Supplementary Note: Sequential substitutions in a designed minibinder against the kinase RsbW

The target is the serine/threonine-protein kinase RsbW from Caloranaerobacter; the sequence shown may be a single domain of it.

Target sequence: MVEAANQNKGDIIKLTIPAMAEYVSVVRLTSSAIASRIGFDIEEIEDIKVAIAEACTMIIKNGEKQNIDINFEILADILNISVQAKYFVCQERDNKVFDVYDNKSLSILIIESLMDKVECESCDGIVCLKMMKKLRVDV

Starting binder sequence: ELVITFTFKADDDDDDELREVIERLDEFIEVFAEENPVDGIDVDFYIEDGDIVQTIRIDDDDYGSDDYFELIYRLYERLEILARALLRKIRRR

In silico complex, binder last:
């Protein structure tokens, strides 16, 4: 019987950029190539590109210079993306810096409209935004 | 009073689908108002011939704030992205 459908290992692609607006284009191009390889159509690829750029921009807006770690996980017909950054905050818990974990932000609403799922977590100076899009089956 | 009108082309004869989009746009406006507490902006959506029409009304009392118009432009950009995404989701179901 076909055991290829039981392969649970997924490809993982990791990308790290400086938290600067000029490097967001690298993230968009990488996500476009990955989404194209998975088989997303042109509109779905654009949605993924806009969503991941919105996530990166949200992190950069806090003004702290840190790297952004992006992980792409490809599981059969699912693309999982995590966007994570570590803030150096000198033990201060400025609410503005961590407002991103509030699921009511405008950026989260935009990403949620473009992707199938979105979650945002913030703990101990680390912000992680996770998003998912499933490859559409013909309807 | 300044009134700006935009049409988001949906070309959708199913008014229930268009109303679903409008409900999500209204939610976005509520969050926008919480993040940007600026008086004098009123946004309405309605259906016209299979399309969604957005009307932004701006109160003259806010005339002297440069940041005010930058905020309106950002609102418009975000609404356009959201409306297009929601329309695509509706059509694919």
């Amino acid at each position: 019987m076909v055991e290829a459908a039981n392969q649970n290992k997924g490809d993982i692609i990791k990308l790290t950029i400086p938290a600067m607006a000029e490097y967001v284009s690298v993230v968009r191009l990488t996500s476009s190539a990955i989404a194209s390889r998975i088989g997303f159509d042109i509109e779905e690829i654009e949605d993924i590109k806009v969503a991941i750029a919105e996530a990166c921009t949200m992190i950069i807006k806090n003004g702290e210079k840190q790297n952004i770690d992006i992980n792409f996980e490809i599981l059969a017909d699912i693309l999982n993306i995590s966007v994570q950054a570590k803030y150096f905050v000198c033990q201060e818990r400025d609410n503005k810096v961590f407002d991103v974990y509030d699921n009511k932000s405008l950026s989260i609403l935009i990403i949620e409209s473009l992707m199938d799922k979105v979650e945002c977590e913030s703990c101990d100076g680390i912000v992680c935004l996770k998003m998912m899009k499933k490859l559409r089956v013909d309807v | 009073e300044l009134v700006i009108t935009f049409t988001f082309k949906a070309d959708d004869d199913d008014d229930d689908e268009l109303r679903e989009v409008i409900e999500r746009l209204d939610e976005f406006i509520e969050v926008f108002a919480e993040e940007n507490p600026v008086d004098g902006i009123d946004v309405d959506f309605y259906i016209e011939d299979g399309d969604i029409v957005q009307t932004i009304r701006i109160d003259d009392d806010d005339y002297g704030s440069d940041d005010y118009f930058e905020l309106i432009y950002r609102l418009y950009e975000r609404l356009e992205i959201l409306a297009r995404a929601l329309l695509r989701k509706i059509r694919r179901r």

All structures and outcomes described here are computed, not measured: they are in silico predictions of binding, drawn from a model's score for the interface.

For the mutant F28E + R88H, binding is predicted to deteriorate severely versus the current lead, which here is the starting design. In that lead, F28 on binder helix 1 rests against L106, L109 and I110 of a target helix, and R88 on binder helix 2 forms a salt bridge with target D47. The mutant is not placed reliably, so its own contacts cannot be read. A likely reason is that F28E puts a charge against a greasy patch, although R88H may contribute. The starting design remains the lead.

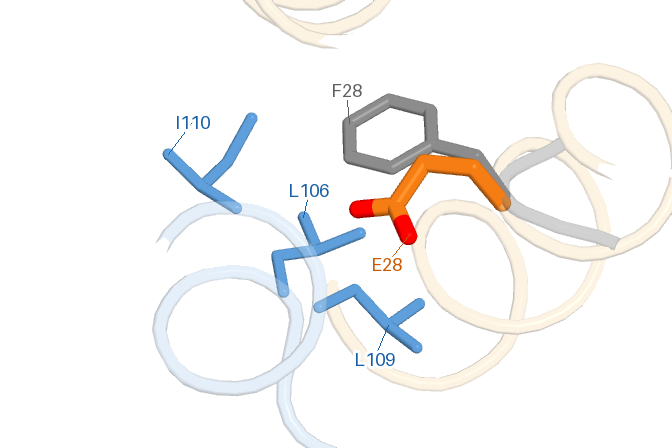
F28E, laid onto the earlier design's pose, with the old side chain in gray, the new one in orange and target residues L106, L109 and I110 in blue. Here and below, any dashes link polar atoms that lie close in one sampled model; a bond that most other predictions lack is treated as absent in the text.

The binder with R24M + E27Q, both on helix 1, is predicted to be a hit comparable to the current lead. In the lead, R24 only grazes target E112 and E27 only grazes L109. Neither replacement makes a lasting contact, and F28 loses its packing on L109. The small change in outcome probably reflects how little the two original side chains contributed in this pose. The lead is unchanged.

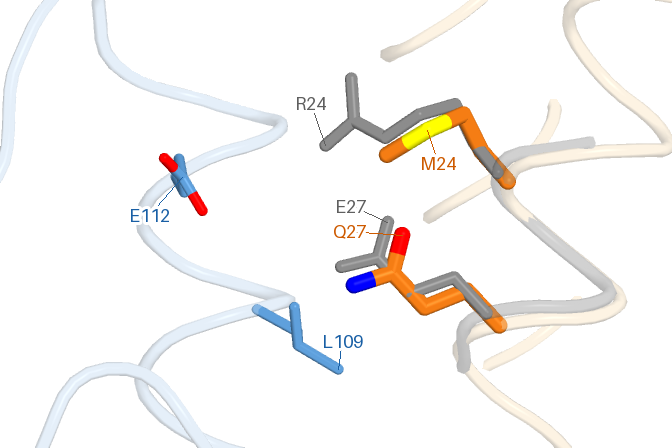
R24M and E27Q, shown with target residues L109 and E112.

I81W + K89H alters two positions on binder helix 2, and its modelled consequence for complex formation is a large loss. In the lead, I81 packs on target I110, while K89 hydrogen-bonds to the backbone of E112, S113 and M115 and also packs on S113. No trustworthy pose emerges for the mutant. Tryptophan is much bulkier than isoleucine, and histidine is shorter than lysine, so either substitution could plausibly be at fault; the pair does not say which. The lead stays as it was.

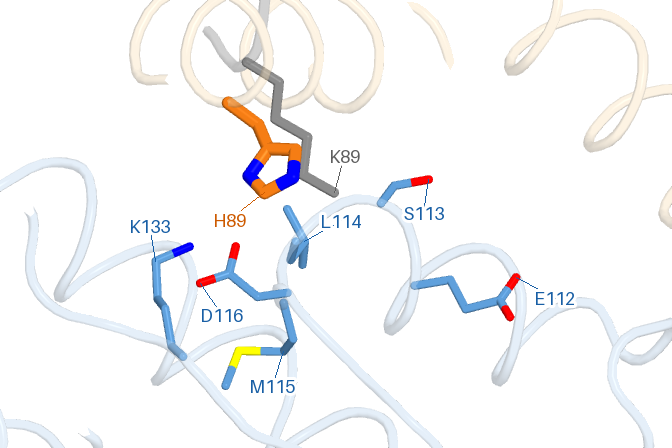
K89H, shown with target residues E112, S113, L114, M115, D116 and K133.

The computed effect on affinity of F28V + V31T, two helix 1 substitutions, is essentially nil. V28 keeps packing on L109 but gives up L106 and I110. V31 had packed on K104, S105, L106 and L109, and T31 only brushes L109. The pose shifts, A85 loses its packing on S113, and K89 loses its hydrogen bond to the backbone of E112. These losses would suggest a weaker mutant, so the contacts do not explain the steady outcome. The starting design is still the lead.

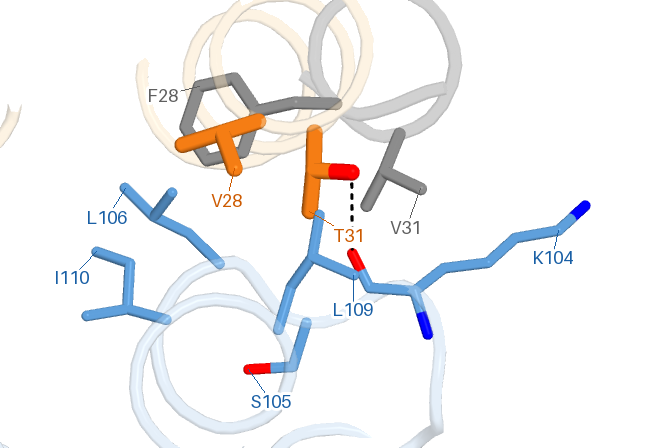
V31T and F28V, shown with target residues K104, S105, L106, L109 and I110.

For the I81Q + R92E mutant, both substitutions on helix 2, the predicted strength of binding grows. I81 had packed on I110; Q81 instead hydrogen-bonds to target D47 and packs on L114. R92 had sat near the like charges of K133 and R136; E92 forms a salt bridge with R136 and still packs on it. Elsewhere, L82 gains L114 and R84 gains a salt bridge with E43, while R78 loses its salt bridge with E54, F28 its packing on L109 and A85 its packing on S113. Replacing repulsion with attraction at position 92 is a plausible part of the gain, but the two substitutions are not separated. This mutant becomes the current lead.

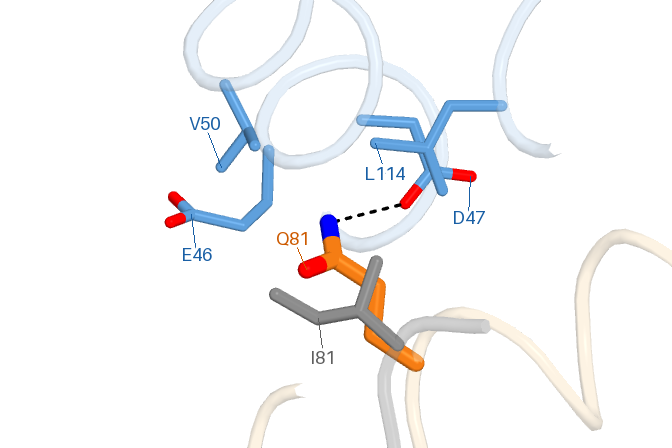
I81Q, with the old binder laid onto the new pose, shown with target residues E46, D47, V50 and L114.

With R78F + A85I, again on helix 2, binding is predicted to deteriorate severely versus the current lead. There, R78 packs on target V50 and I110, and A85 packs on L114. The mutant has no dependable pose to compare. A85I enlarges a small side chain already in contact with the target, so crowding is one possible cause; the loss of positive charge at position 78 is another. The lead carries forward unchanged.

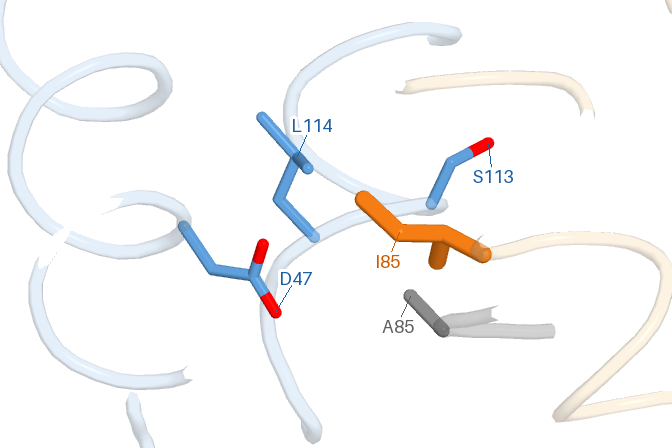
A85I, shown with target residues D47, S113 and L114.

The binder with E35D + K89E is predicted to be a weaker hit than the current lead. E35 on helix 1 hydrogen-bonds to the backbone of target L106 and packs on the same residue; K89 on helix 2 hydrogen-bonds to the backbone of E112, S113 and M115. In the mutant neither position keeps a lasting contact, and the binder adopts a different pose. D35 retains the charge but is shorter, and E89 reverses the charge, so both may matter. The lead is retained.

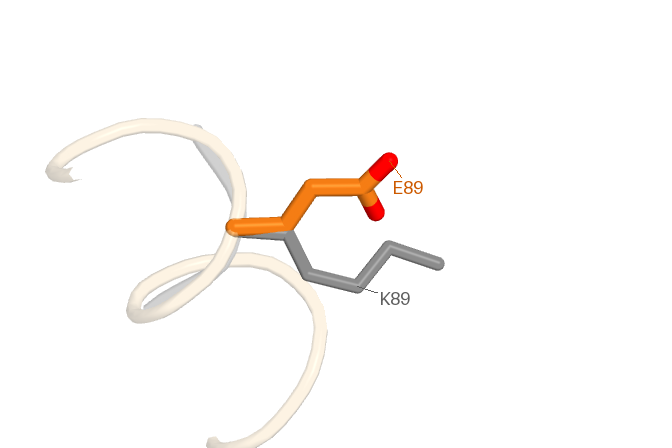
K89E, with the old binder laid onto the new pose; no target residue is close enough to be drawn.

F28Q + E35I changes two helix 1 positions, and its expected consequence for complex formation is a large loss. F28 packs on L106 and I110 in the lead, and E35 holds the backbone of L106 through a hydrogen bond. The mutant's pose is too uncertain to interpret. Q28 is polar where the target is greasy, and I35 cannot form the hydrogen bond that E35 makes, so the pair plausibly weakens the same region twice. The lead does not change.

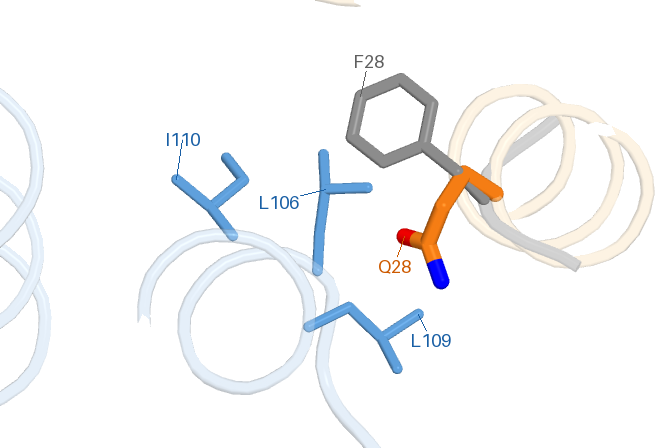
F28Q, laid onto the earlier design's pose, shown with target residues L106, L109 and I110.

The computed effect on affinity of E35V + L86T is strongly detrimental. E35 has the contacts with L106 already described, and L86 on helix 2 packs on target S113. Again the model settles on no reliable arrangement. Valine, like isoleucine, lacks the polar group needed for the hydrogen bond to L106, which may account for some of the loss; the share due to L86T is unknown. The lead stands.

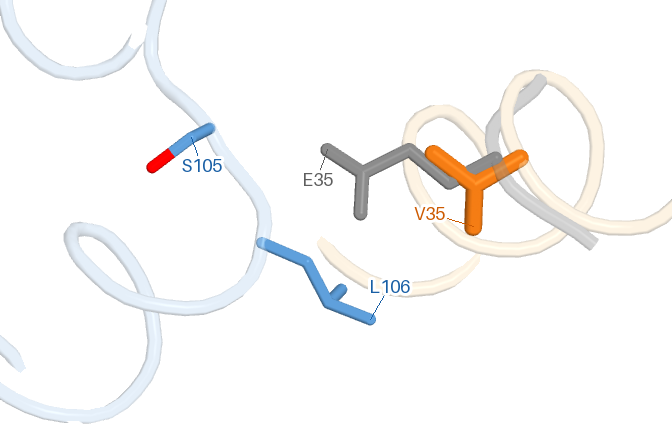
E35V, laid onto the earlier design's pose, shown with target residues S105 and L106.

For the F28T + E92K mutant, the predicted strength of binding shrinks greatly. F28 packs on L106 and I110, and E92, near the end of helix 2, packs on and forms a salt bridge with target R136. The new contacts cannot be read with confidence. K92 would place positive charge near R136 once more, a likely penalty, while T28 is smaller and more polar than phenylalanine. The two effects are not isolated, and the lead is kept.

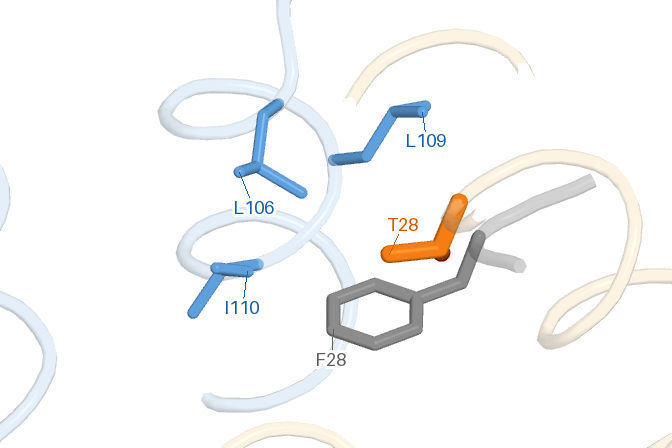
F28T, shown with target residues L106, L109 and I110.

With F32E + K89Y, binding is predicted to deteriorate severely versus the current lead. F32 on helix 1 packs on target L106, and K89 on helix 2 hydrogen-bonds to the backbone of E112, S113 and M115. The mutant's placement is unreliable. A charged side chain in place of an aromatic one beside a leucine is a probable cause, though K89Y also removes lysine's positive charge. The lead is not replaced.

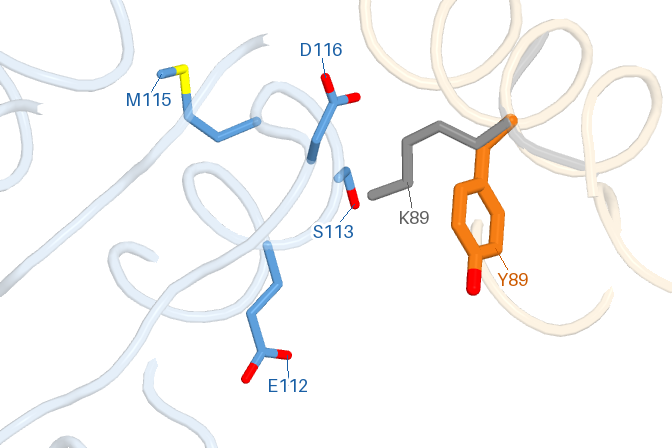
K89Y, laid onto the earlier design's pose, shown with target residues E112, S113, M115 and D116.

The binder with E27I + Q81I, the second of which restores the starting residue, is predicted to be a weaker hit than the current lead. In that lead, E27 forms a salt bridge with target K104 and packs on L109; I27 has no lasting contact. Q81 hydrogen-bonds to D47 and packs on L114, whereas I81 only skims V50 and L114. R78 gains a salt bridge with E54 and R88 one with E43, but L82 loses L114 and R84 loses E43. The loss of two polar contacts probably outweighs the new salt bridges. The lead persists.

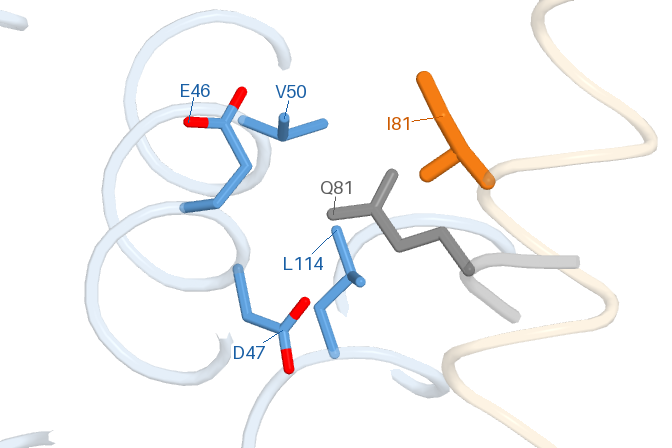
Q81I, shown with target residues E46, D47, V50 and L114.

R78V + K89R changes two basic positions on helix 2, and its modelled consequence for complex formation is a large loss. R78 packs on V50 and I110, and K89 hydrogen-bonds to the backbone of E112, S113 and M115. No credible pose is available for the mutant. K89R preserves the positive charge, so if this substitution contributes, charge alone is not enough at position 89; the shorter, uncharged V78 may equally be responsible. The lead remains in place.

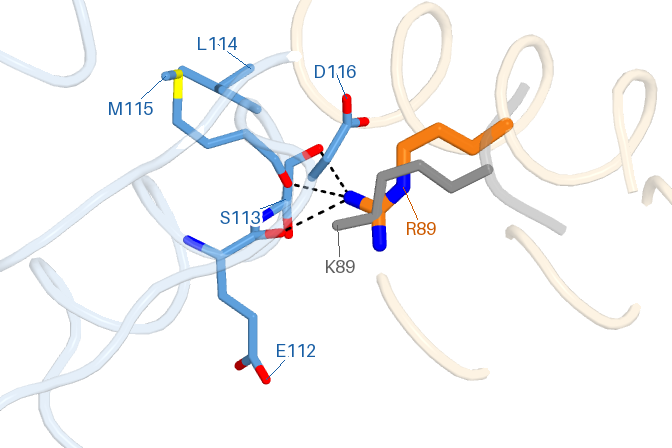
K89R, shown with target residues E112, S113, L114, M115 and D116.

The computed effect on affinity of F28V + E92N is beneficial. V28 only grazes L106 and L109, where F28 had packed on L106 and I110. N92 lightly touches R136, without the packing and salt bridge of E92. L82 gains packing on I110, while R84 loses a salt bridge with D47. The contacts thin out at both substituted positions, so they do not clearly explain the improvement. The mutant becomes the current lead.

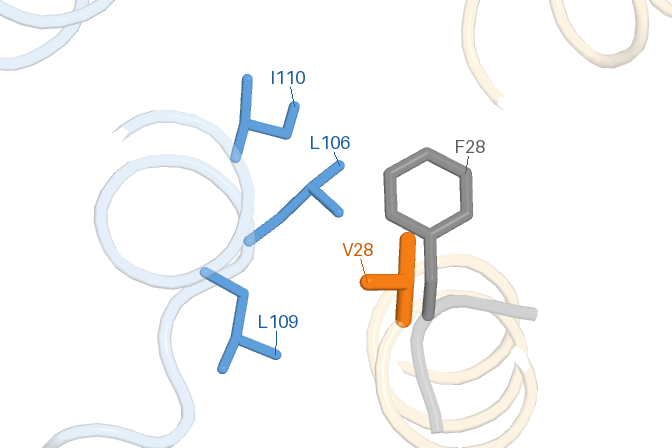
F28V, shown with target residues L106, L109 and I110.

For the L82Q + A85K mutant, the predicted strength of binding shrinks greatly. On helix 2 of the lead, L82 packs on I110, S113 and L114, and A85 packs on L114. The mutant yields no pose worth reading in detail. Both substitutions introduce polarity, and K85 also adds bulk and charge, at positions facing a largely greasy surface; this probably underlies the loss. The lead is unaffected.

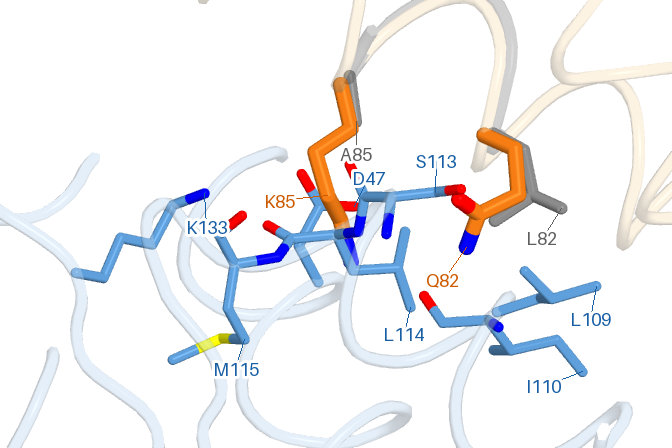
L82Q and A85K, laid onto the earlier design's pose, shown with target residues D47, L109, I110, S113, L114, M115 and K133.

With V31A + E34R, both on helix 1, binding is predicted to improve over the current lead. V31 had packed on K104, S105, L106 and L109; A31 keeps only L106. E34 had no lasting contact, whereas R34 hydrogen-bonds to the backbone of K104. K89 also gains a hydrogen bond to the backbone of S113, and E27 loses its packing on L109. The new polar contacts may compensate for the smaller side chain at 31, but the pair cannot be divided. This mutant is carried forward.

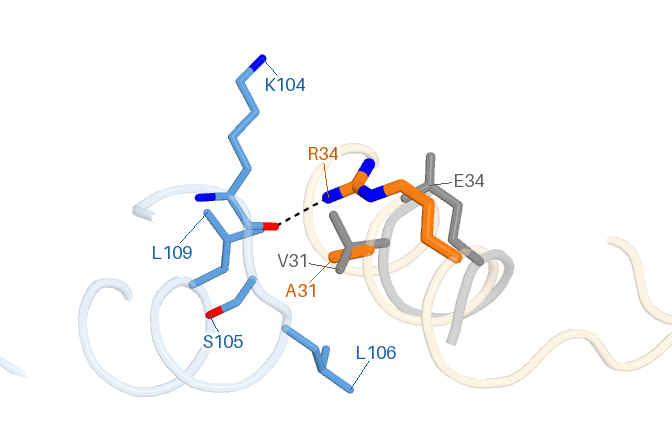
V31A and E34R, shown with target residues K104, S105, L106 and L109.

The last mutant is the best design overall, predicted to bind far better than the starting design, from which it differs by F28V, V31A, E34R, I81Q and R92N.

Final binder sequence: ELVITFTFKADDDDDDELREVIERLDEVIEAFARENPVDGIDVDFYIEDGDIVQTIRIDDDDYGSDDYFELIYRLYERLEQLARALLRKIRNR

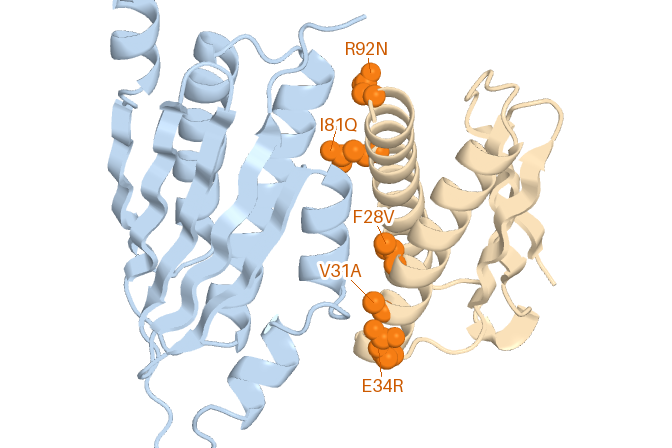
The whole final complex, with the target in pale blue, the binder in pale orange and the side chains that differ from the start as orange spheres.

Taken together, the predictions favor a two-helix binder that joins a greasy core to well-placed polar contacts. Around target L106, I110 and L114, they favor nonpolar side chains at F32, L82, L86 and A85, with A85 kept small. Position 28 accepts valine in two mutants, while glutamate, glutamine and threonine there appear only in mutants that fare far worse. Position 31 tolerates alanine.

Two positions appear to depend on specific side chains. E35 reaches the backbone of L106, and K89 that of E112, S113 and M115; every substitution tried at either accompanies a loss, including the conservative E35D and K89R. Glutamine suits position 81, beside D47 and L114, better than isoleucine or tryptophan appears to. Basic residues at 24, 78 and 88 match the acidic E112, E54, D41, E43 and E44, and R34 adds a contact with the backbone of K104. Near R136, a neutral or acidic residue at 92 looks preferable to a basic one.

What to avoid, on this evidence, is charge or polarity against the greasy patch, extra bulk at 85, and positive charge facing R136. Because every mutant carries two substitutions, these remain inferences about single positions, not isolated effects.